Nanobody design against a PadR family transcription regulator

Target, the transcription regulator PadR N-terminal domain-containing protein: MSGLTEKLRRVYVPMTETGFYILFCLQKERHGYSITQKVKDLTEGQLSISPGTMYGTLAKMEKDGLIAFVREEEKRKLYSITELGRQILELEIQRIERLYRNSKEEV

Starting nanobody (VHH): DVQLQESGGGLVQAGGSLRLSCAASGSIEDFIFMGWWRQAPGKEREFVARISGGGGTDLADSVKGRFTISIDSAENTLALQMNRLKPEDTAVYYCFAISIRDYWGQGTQVTVSS

This is the structural model for those sequences.
């Protein structure tokens, strides 16, 4: 199992909004189509991920060890977040939460 | 249209414990993070604790070691275990959750008598 490196942290924290939602959705096993639909639901239609962006991001995250292939069902690949992916996701969530809390502070 | 409902507040003597719960109408696992803020009479709301979907937590310094935040996915609830309560913990406690926007509960009163 790959460990968190400073290089991976710099690549993925901060991550793009698209990357965030793909990784967030993969806390459960999903194929790309299911991720696309879940992201639309979570963002009330504000974010629609193209197939090219979806599968390109899945390939990169798999190569970097943030997600793993689980199995194939009905000719669709299912992926799931890895322990490394969870660590990176938590770092990104911490960054987002800090921004949220600061946005509520009086300056 | 997510709705959050707090329960478990009440009156307790200093040194006692309470467990707050927050029920969500939507899937609790869909939130980026959830948590608790509190507001004492005449004061602004202050952060208490938050938890992310991956289980990562953060707590205000004033409650570290005394409060524990948790998610029960099966019951679709967020919980705050409050131990060794002090009179200064007296406040209305609000559940909050963050996804595309923030959502807040109506609040539950916690009163700690000396």
């Amino acid at each position: 199992m790959s460990g968190l490196t400073e290089k991976l942290r710099r690549v993925y924290v901060p991550m793009t909004e698209t990357g965030f939602y793909i990784l967030f959705c993969l806390q459960k096993e999903r194929h790309g189509y299911s991720i696309t639909q879940k992201v639309k639901d979570l963002t009330e239609g504000q974010l629609s991920i193209s197939p090219g962006t979806m599968y390109g991001t899945l390939a990169k995250m798999e190569k970097d060890g943030l997600i793993a292939f689980v199995r194939e069902e009905e000719k669709r690949k299912l992926y799931s977040i890895t322990e490394l992916g969870r660590q990176i996701l938590e770092l990104e969530i911490q960054r987002i939460e800090r921004l949220y809390r600061n946005s509520k502070e009086e300056v | 249209d997510v709705q959050l409902q707090e329960s478990g507040g009440g009156l307790v003597q200093a040194g006692g414990s309470l467990r707050l719960s927050c029920a969500a109408s939507g899937s609790i696992e869909d939130f980026i993070f959830m948590g608790w803020w509190r507001q004492a009479p005449g004061k602004e709301r202050e952060f208490v604790a938050r938890i992310s979907g991956g289980g990562g937590t953060d707590l205000a310094d004033s409650v570290k070691g005394r409060f524990t935040i948790s998610i029960d996915s099966a019951e679709n609830t967020l919980a705050l275990q409050m131990n060794r309560l002090k009179p200064e913990d007296t406040a209305v406690y609000y559940c909050f959750a963050i996804s595309i926007r923030d959502y807040w509960g109506q609040g539950t009163q916690v009163t700690v008598s000396s």

The site is mostly helical. It has nonpolar side chains (including Phe20, Phe24, Leu42, Leu89, Ile93 and Tyr100), acidic ones (Glu44, Glu90 and Glu97), basic ones (Lys28, Lys38, Arg86, Arg101 and Lys104) and polar ones such as Gln27 and Thr43. The starting nanobody met it with all three CDR loops and part of its framework. Numbering runs sequentially along each chain and follows no antibody scheme.

All structures and effects on binding described here came from computational prediction, not from laboratory measurement. Each step changed the nanobody and compared the result with the reference, the best design up to that point, initially the starting sequence.

1. G54D + I98A was predicted to weaken binding greatly. In CDR2, Gly54 had only grazed the target's Gln27, and the new aspartate pressed against the target's Glu90, bringing negative charges together. In CDR3, alanine lost the contact that Ile98 had made with the target's Tyr100. Repulsion and lost packing may both have contributed.

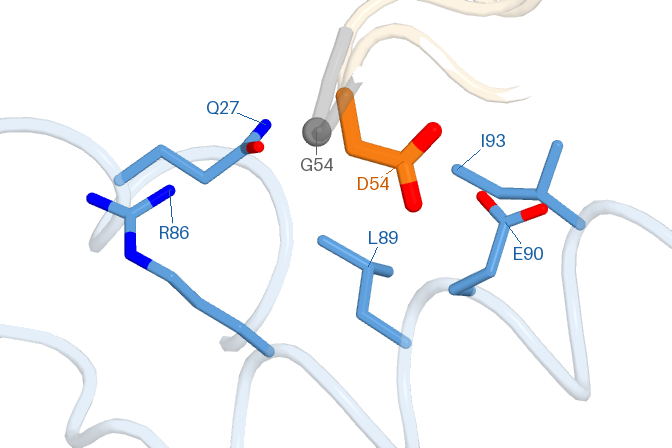
G54D near target Gln27, Arg86, Leu89, Glu90 and Ile93, with the old residue gray, the new one orange and the target's residues blue. Dashes in these pictures mark polar contacts in a single prediction; the description keeps to bonds found in a majority of the models.

2. With D30W + F33G, the modelled interaction got much weaker. In CDR1, Asp30 had formed a salt bridge with the target's Lys38 and leaned on Leu42, while Phe33 had rested on the target's Glu97 and Tyr100. The variant could not be placed reliably, perhaps because tryptophan removed the charge and glycine removed the ring.

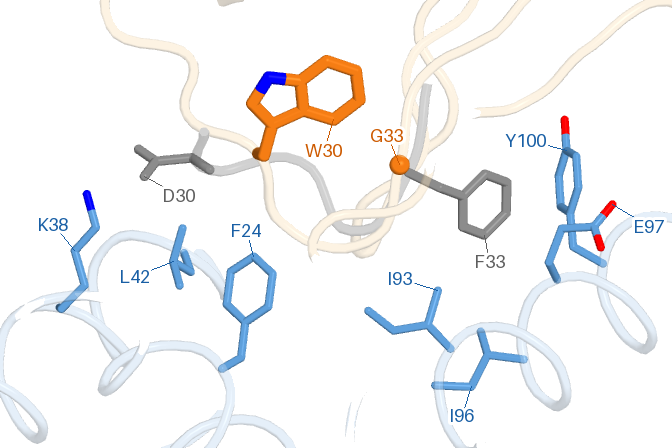
D30W + F33G laid onto the reference pose, with target Lys38, Leu42, Glu97 and Tyr100.

3. S52A + R101K ranked worse. Alanine in CDR2 kept Ser52's contact with the target's Ile93 but had no hydroxyl to hydrogen-bond to Glu90. In CDR3, the nanobody's Arg101 had formed a salt bridge with the target's Glu44, which the shorter lysine hardly reached. A new hydrogen bond from the Gly54 backbone to the target's Gln27 apparently did not compensate.

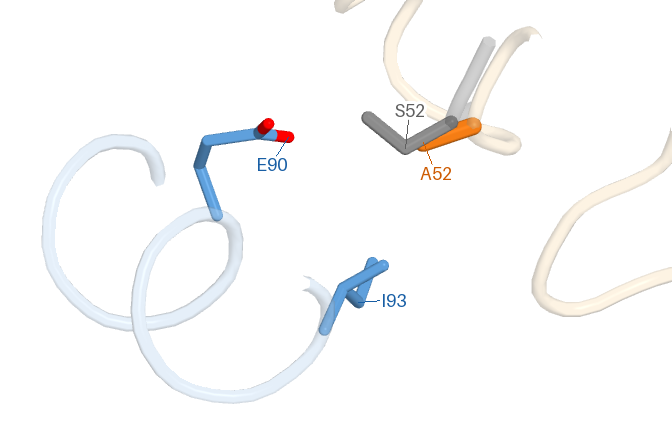
S52A beside target Glu90 and Ile93.

4. D30G + G56K was predicted to be very damaging. Glycine at 30 left no side chain to pair with the target's Lys38, and lysine added bulk in CDR2 where Gly56 had just brushed the target's Glu90. No dependable pose emerged, so there was no evidence that the lysine could use that nearby acid.

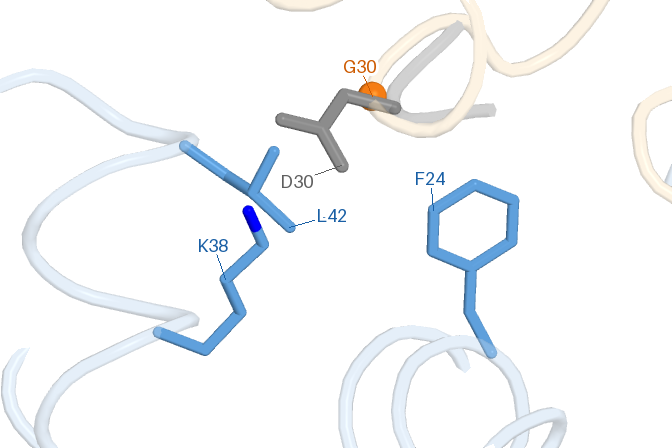
D30G with target Phe24, Lys38 and Leu42.

5. For F31T + G53N, the modelled interaction got weaker. Position 31 in CDR1 only skimmed the target's Phe24, before and after. Asn53 in CDR2 lay against Phe24 and hydrogen-bonded to the target's Gln27, which glycine had scarcely met. These gains do not explain the decline, though Phe31 may have helped to shape its loop.

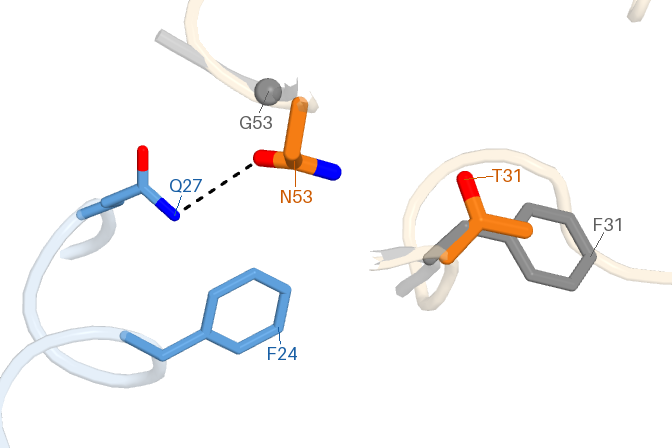
F31T + G53N near target Phe24 and Gln27.

6. I32L + Y103K ranked far worse. Ile32 in CDR1 had sat against the target's Phe20 and Ile93, whereas Tyr103 in CDR3 had been marginal, near the target's Glu44. The variant's placement was uncertain. Leucine branches differently and may have fitted the nonpolar patch poorly, but losing the tyrosine could equally have unsettled the nanobody.

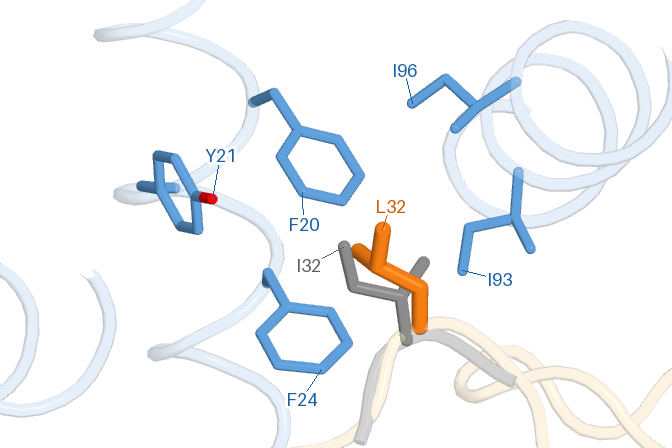
I32L among target Phe20, Tyr21, Phe24, Ile93 and Ile96.

7. A large weakening of binding was predicted for F33R + D102W. Asp102 in CDR3 had touched and hydrogen-bonded to the target's Tyr100 and formed a salt bridge with Lys104. Tryptophan offered no such charge, and arginine replaced the ring that had covered the target's Glu97 and Tyr100. The complex was too uncertain to show whether Arg33 could pair with Glu97.

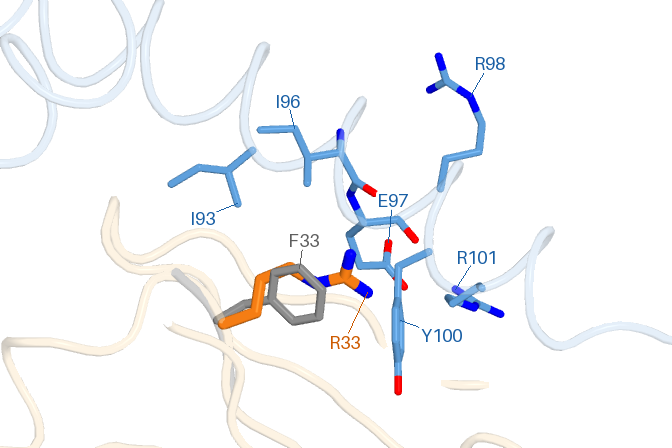
F33R laid onto the reference pose, with target Ile93, Glu97, Tyr100 and Arg101.

8. I32T + G56P made the modelled interaction much weaker, leaving no trustworthy pose. Threonine brought a hydroxyl to the position facing the target's nonpolar Phe20 and Ile93. Proline restricted the CDR2 backbone where a flexible glycine had passed the target's Glu90. Either change could have been responsible.

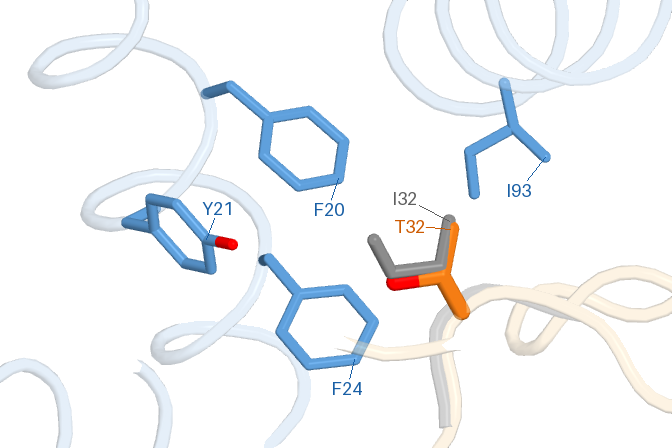
I32T laid onto the reference pose, with target Phe20, Tyr21, Phe24 and Ile93.

9. I32V + F33I was predicted to weaken binding. Val32 kept the target's Phe20 and Ile93 and added Phe24. Ile33 kept the target's Glu97 but exchanged Tyr100 for Ile93. The contacts alone do not account for the result, although two smaller side chains may have filled the surface less snugly.

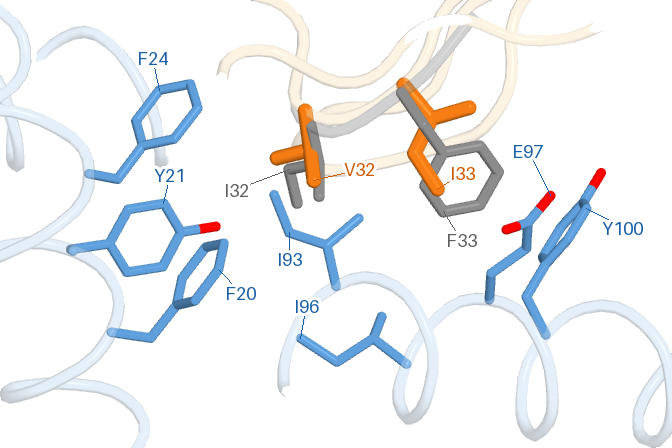
I32V + F33I against target Phe20, Phe24, Ile93, Glu97 and Tyr100.

10. S99N + I100V, both in CDR3, ranked worse. Neither serine nor asparagine at 99 made lasting contact with the target, and Val100 rested on the target's Thr43 and Glu44 just as isoleucine had. With the same partners throughout, the cause was unclear.

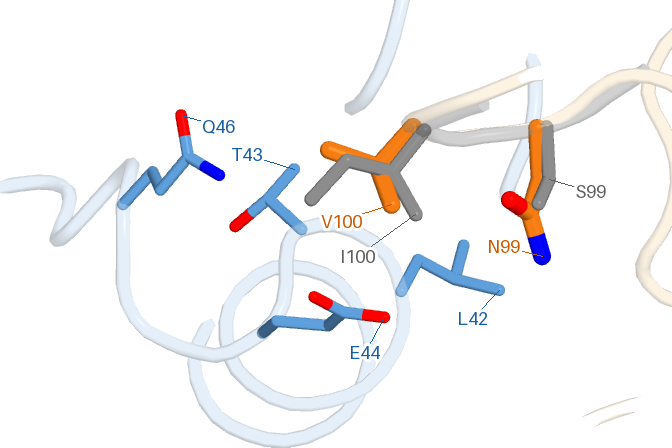
S99N + I100V near target Leu42, Thr43, Glu44 and Gln46.

11. With G53S + D58N, the modelled interaction got stronger. Ser53 settled against the target's Phe24 and hydrogen-bonded to Gln27. Also in CDR2, Asp58 had formed a salt bridge with the target's Arg101 but sat close to the like-charged Glu97, and neutral asparagine only brushed both. Asn53 had made the same contacts as Ser53 in step 5, so relief of repulsion may have been part of the gain. This design became the reference.

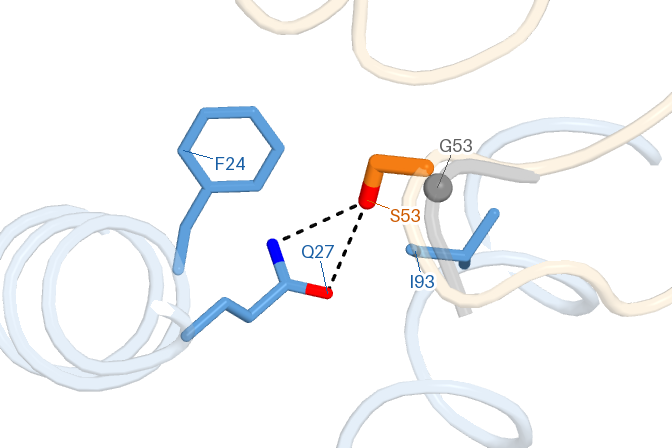
G53S with target Phe24, Gln27 and Ile93.

12. E29D + I98L was predicted to be advantageous. The shorter Asp29 in CDR1 kept the salt bridge to the target's Lys28 and now also nestled against that residue. Leu98 met the target's Tyr100 as isoleucine had. These modest adjustments may have tightened existing contacts, and both were carried into the new reference.

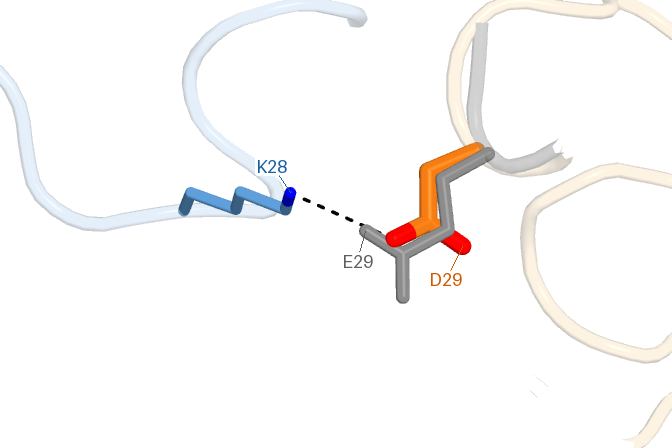
E29D beside target Lys28.

13. F33D + L98I ranked far worse, and the model could not settle on a pose. Position 98 merely returned to the isoleucine that had contacted the target's Tyr100 in earlier references. Aspartate at 33 was the likelier cause, since it replaced a ring with a negative charge facing the target's Glu97.

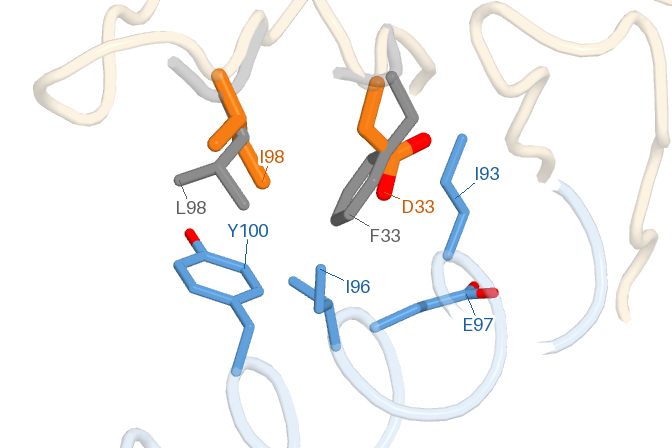
F33D + L98I laid onto the reference pose, with target Ile93, Ile96, Glu97 and Tyr100.

14. For F33W + D102Y, binding was predicted to weaken sharply, again without a reliable placement. Tryptophan may have been too large for the space by the target's Glu97 and Tyr100. Alternatively, the bulky, uncharged Tyr102 may have disrupted the contacts that aspartate had made with the target's Tyr100 and Lys104.

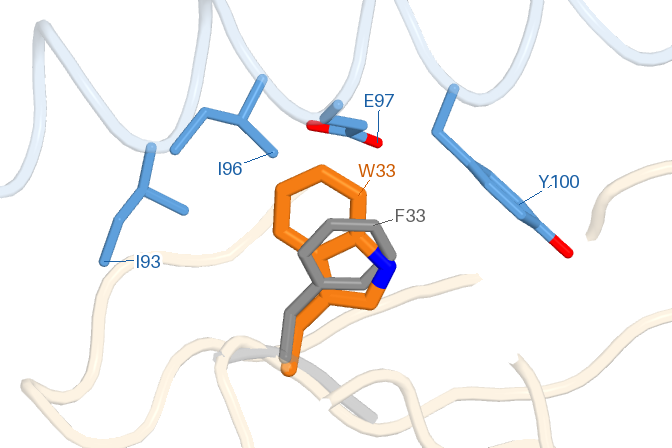
F33W laid onto the reference pose, with target Ile93, Ile96, Glu97 and Tyr100.

15. D30E + S53G was predicted to be tolerated, ranking about level with the reference. Glu30 preserved the salt bridge to the target's Lys38 and lay against both Lys38 and Leu42. Gly53 gave up the target's Phe24 and Gln27, while the nanobody's Asn58 gained contact with the target's Glu97. The changes may have been minor or may have cancelled out, and the reference was kept.

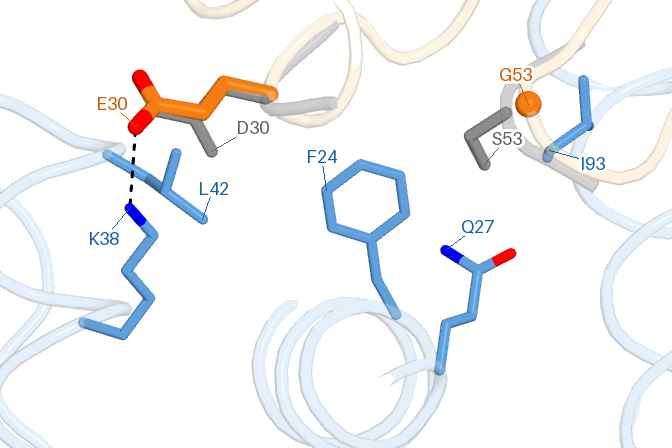
D30E + S53G with target Phe24, Gln27, Lys38 and Leu42.

16. The modelled interaction got much weaker with N58K + R101P. Unlike the neutral asparagine, Lys58 put a positive charge near the target's Arg101. Proline at the nanobody's own position 101 lost the salt bridge to the target's Glu44. Neighbouring Ile100 also let go of the target's Thr43 and Glu44, which suggests a distorted CDR3, and Phe33 left the target's Tyr100.

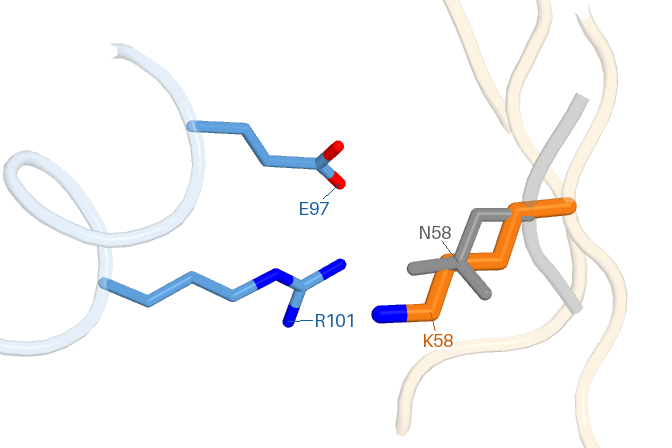
N58K near target Glu97 and Arg101.

17. F33L + D102A ranked worse. Leu33 retained the target's Glu97 but not Tyr100. Ala102 still touched the target's Tyr100 but lost the hydrogen bond to it and the salt bridge to Lys104, while the nanobody's Phe96 regained contact with that tyrosine. Losing the ring, the polar contacts or both may explain the decline.

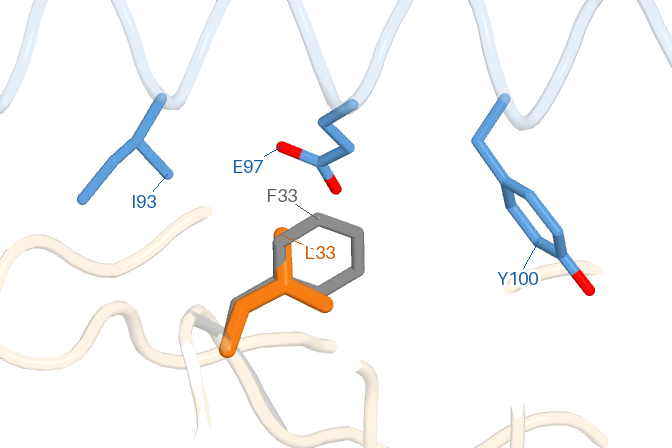
F33L with target Ile93, Glu97 and Tyr100.

18. F33Y + G54V was predicted to strengthen binding. Tyr33 kept an aromatic ring on the target's Glu97 and contacted Ile93 in place of Tyr100. Where glycine had only grazed the target's Gln27, Val54 fitted against Gln27, Arg86, Leu89 and Glu90. It plausibly filled unused space without the repulsion that aspartate had brought in step 1. This design became the reference.

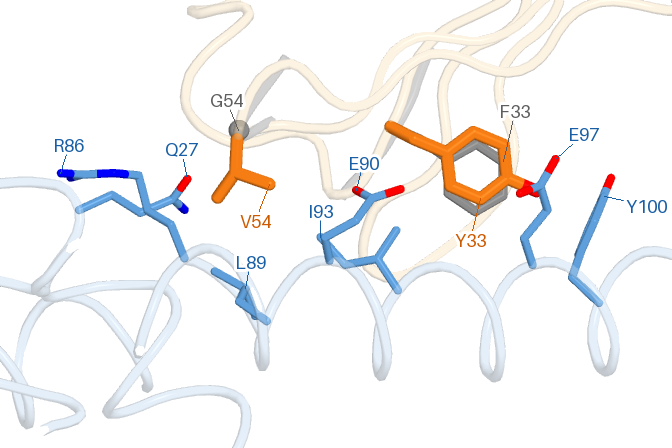
F33Y + G54V with target Gln27, Arg86, Leu89, Glu90, Ile93 and Glu97.

The best design overall was that of step 18, carrying E29D + F33Y + G53S + G54V + D58N + I98L. It ranked far better than the start, and its interface was predicted with confidence.

Final nanobody: DVQLQESGGGLVQAGGSLRLSCAASGSIDDFIYMGWWRQAPGKEREFVARISSVGGTNLADSVKGRFTISIDSAENTLALQMNRLKPEDTAVYYCFALSIRDYWGQGTQVTVSS

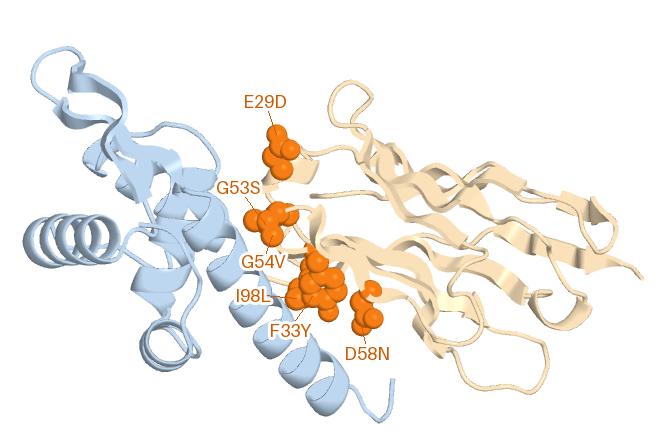
The whole final complex, with the target pale blue, the nanobody pale orange and the side chains that differ from the start as orange spheres.

Because changes came in pairs, preferences at single positions are inferences. The predictions favor nonpolar and aromatic cover for the target's helices: Ile32 on Phe20 and Ile93, tyrosine or phenylalanine at 33 over Glu97, and Val54 beside Leu89. Phe96 and Leu98 cover the target's Tyr100, Ile100 rests on its Thr43 and Glu44, and framework Trp37 and Phe47 meet its Arg101.

Around this core they favor matched polar partners: acids at nanobody positions 29 and 30 for the target's Lys28 and Lys38, Ser52 for Glu90, Asp102 for Tyr100, and arginine at 101 for Glu44. Arg50, never varied, pairs with the target's Glu90 and Glu97. Serine at 53 can bond to the target's Gln27, though it may be dispensable, and neutral asparagine suits 58, between opposite target charges.

The predictions argue against acids at 33 or 54, lysine at 58, and uncharged replacements at 30, 101 or 102. They also disfavor shrinking the side chain at 98 to alanine, and gave no support to replacing Ile32 or Gly56 or to giving up the six-membered ring of phenylalanine or tyrosine at 33.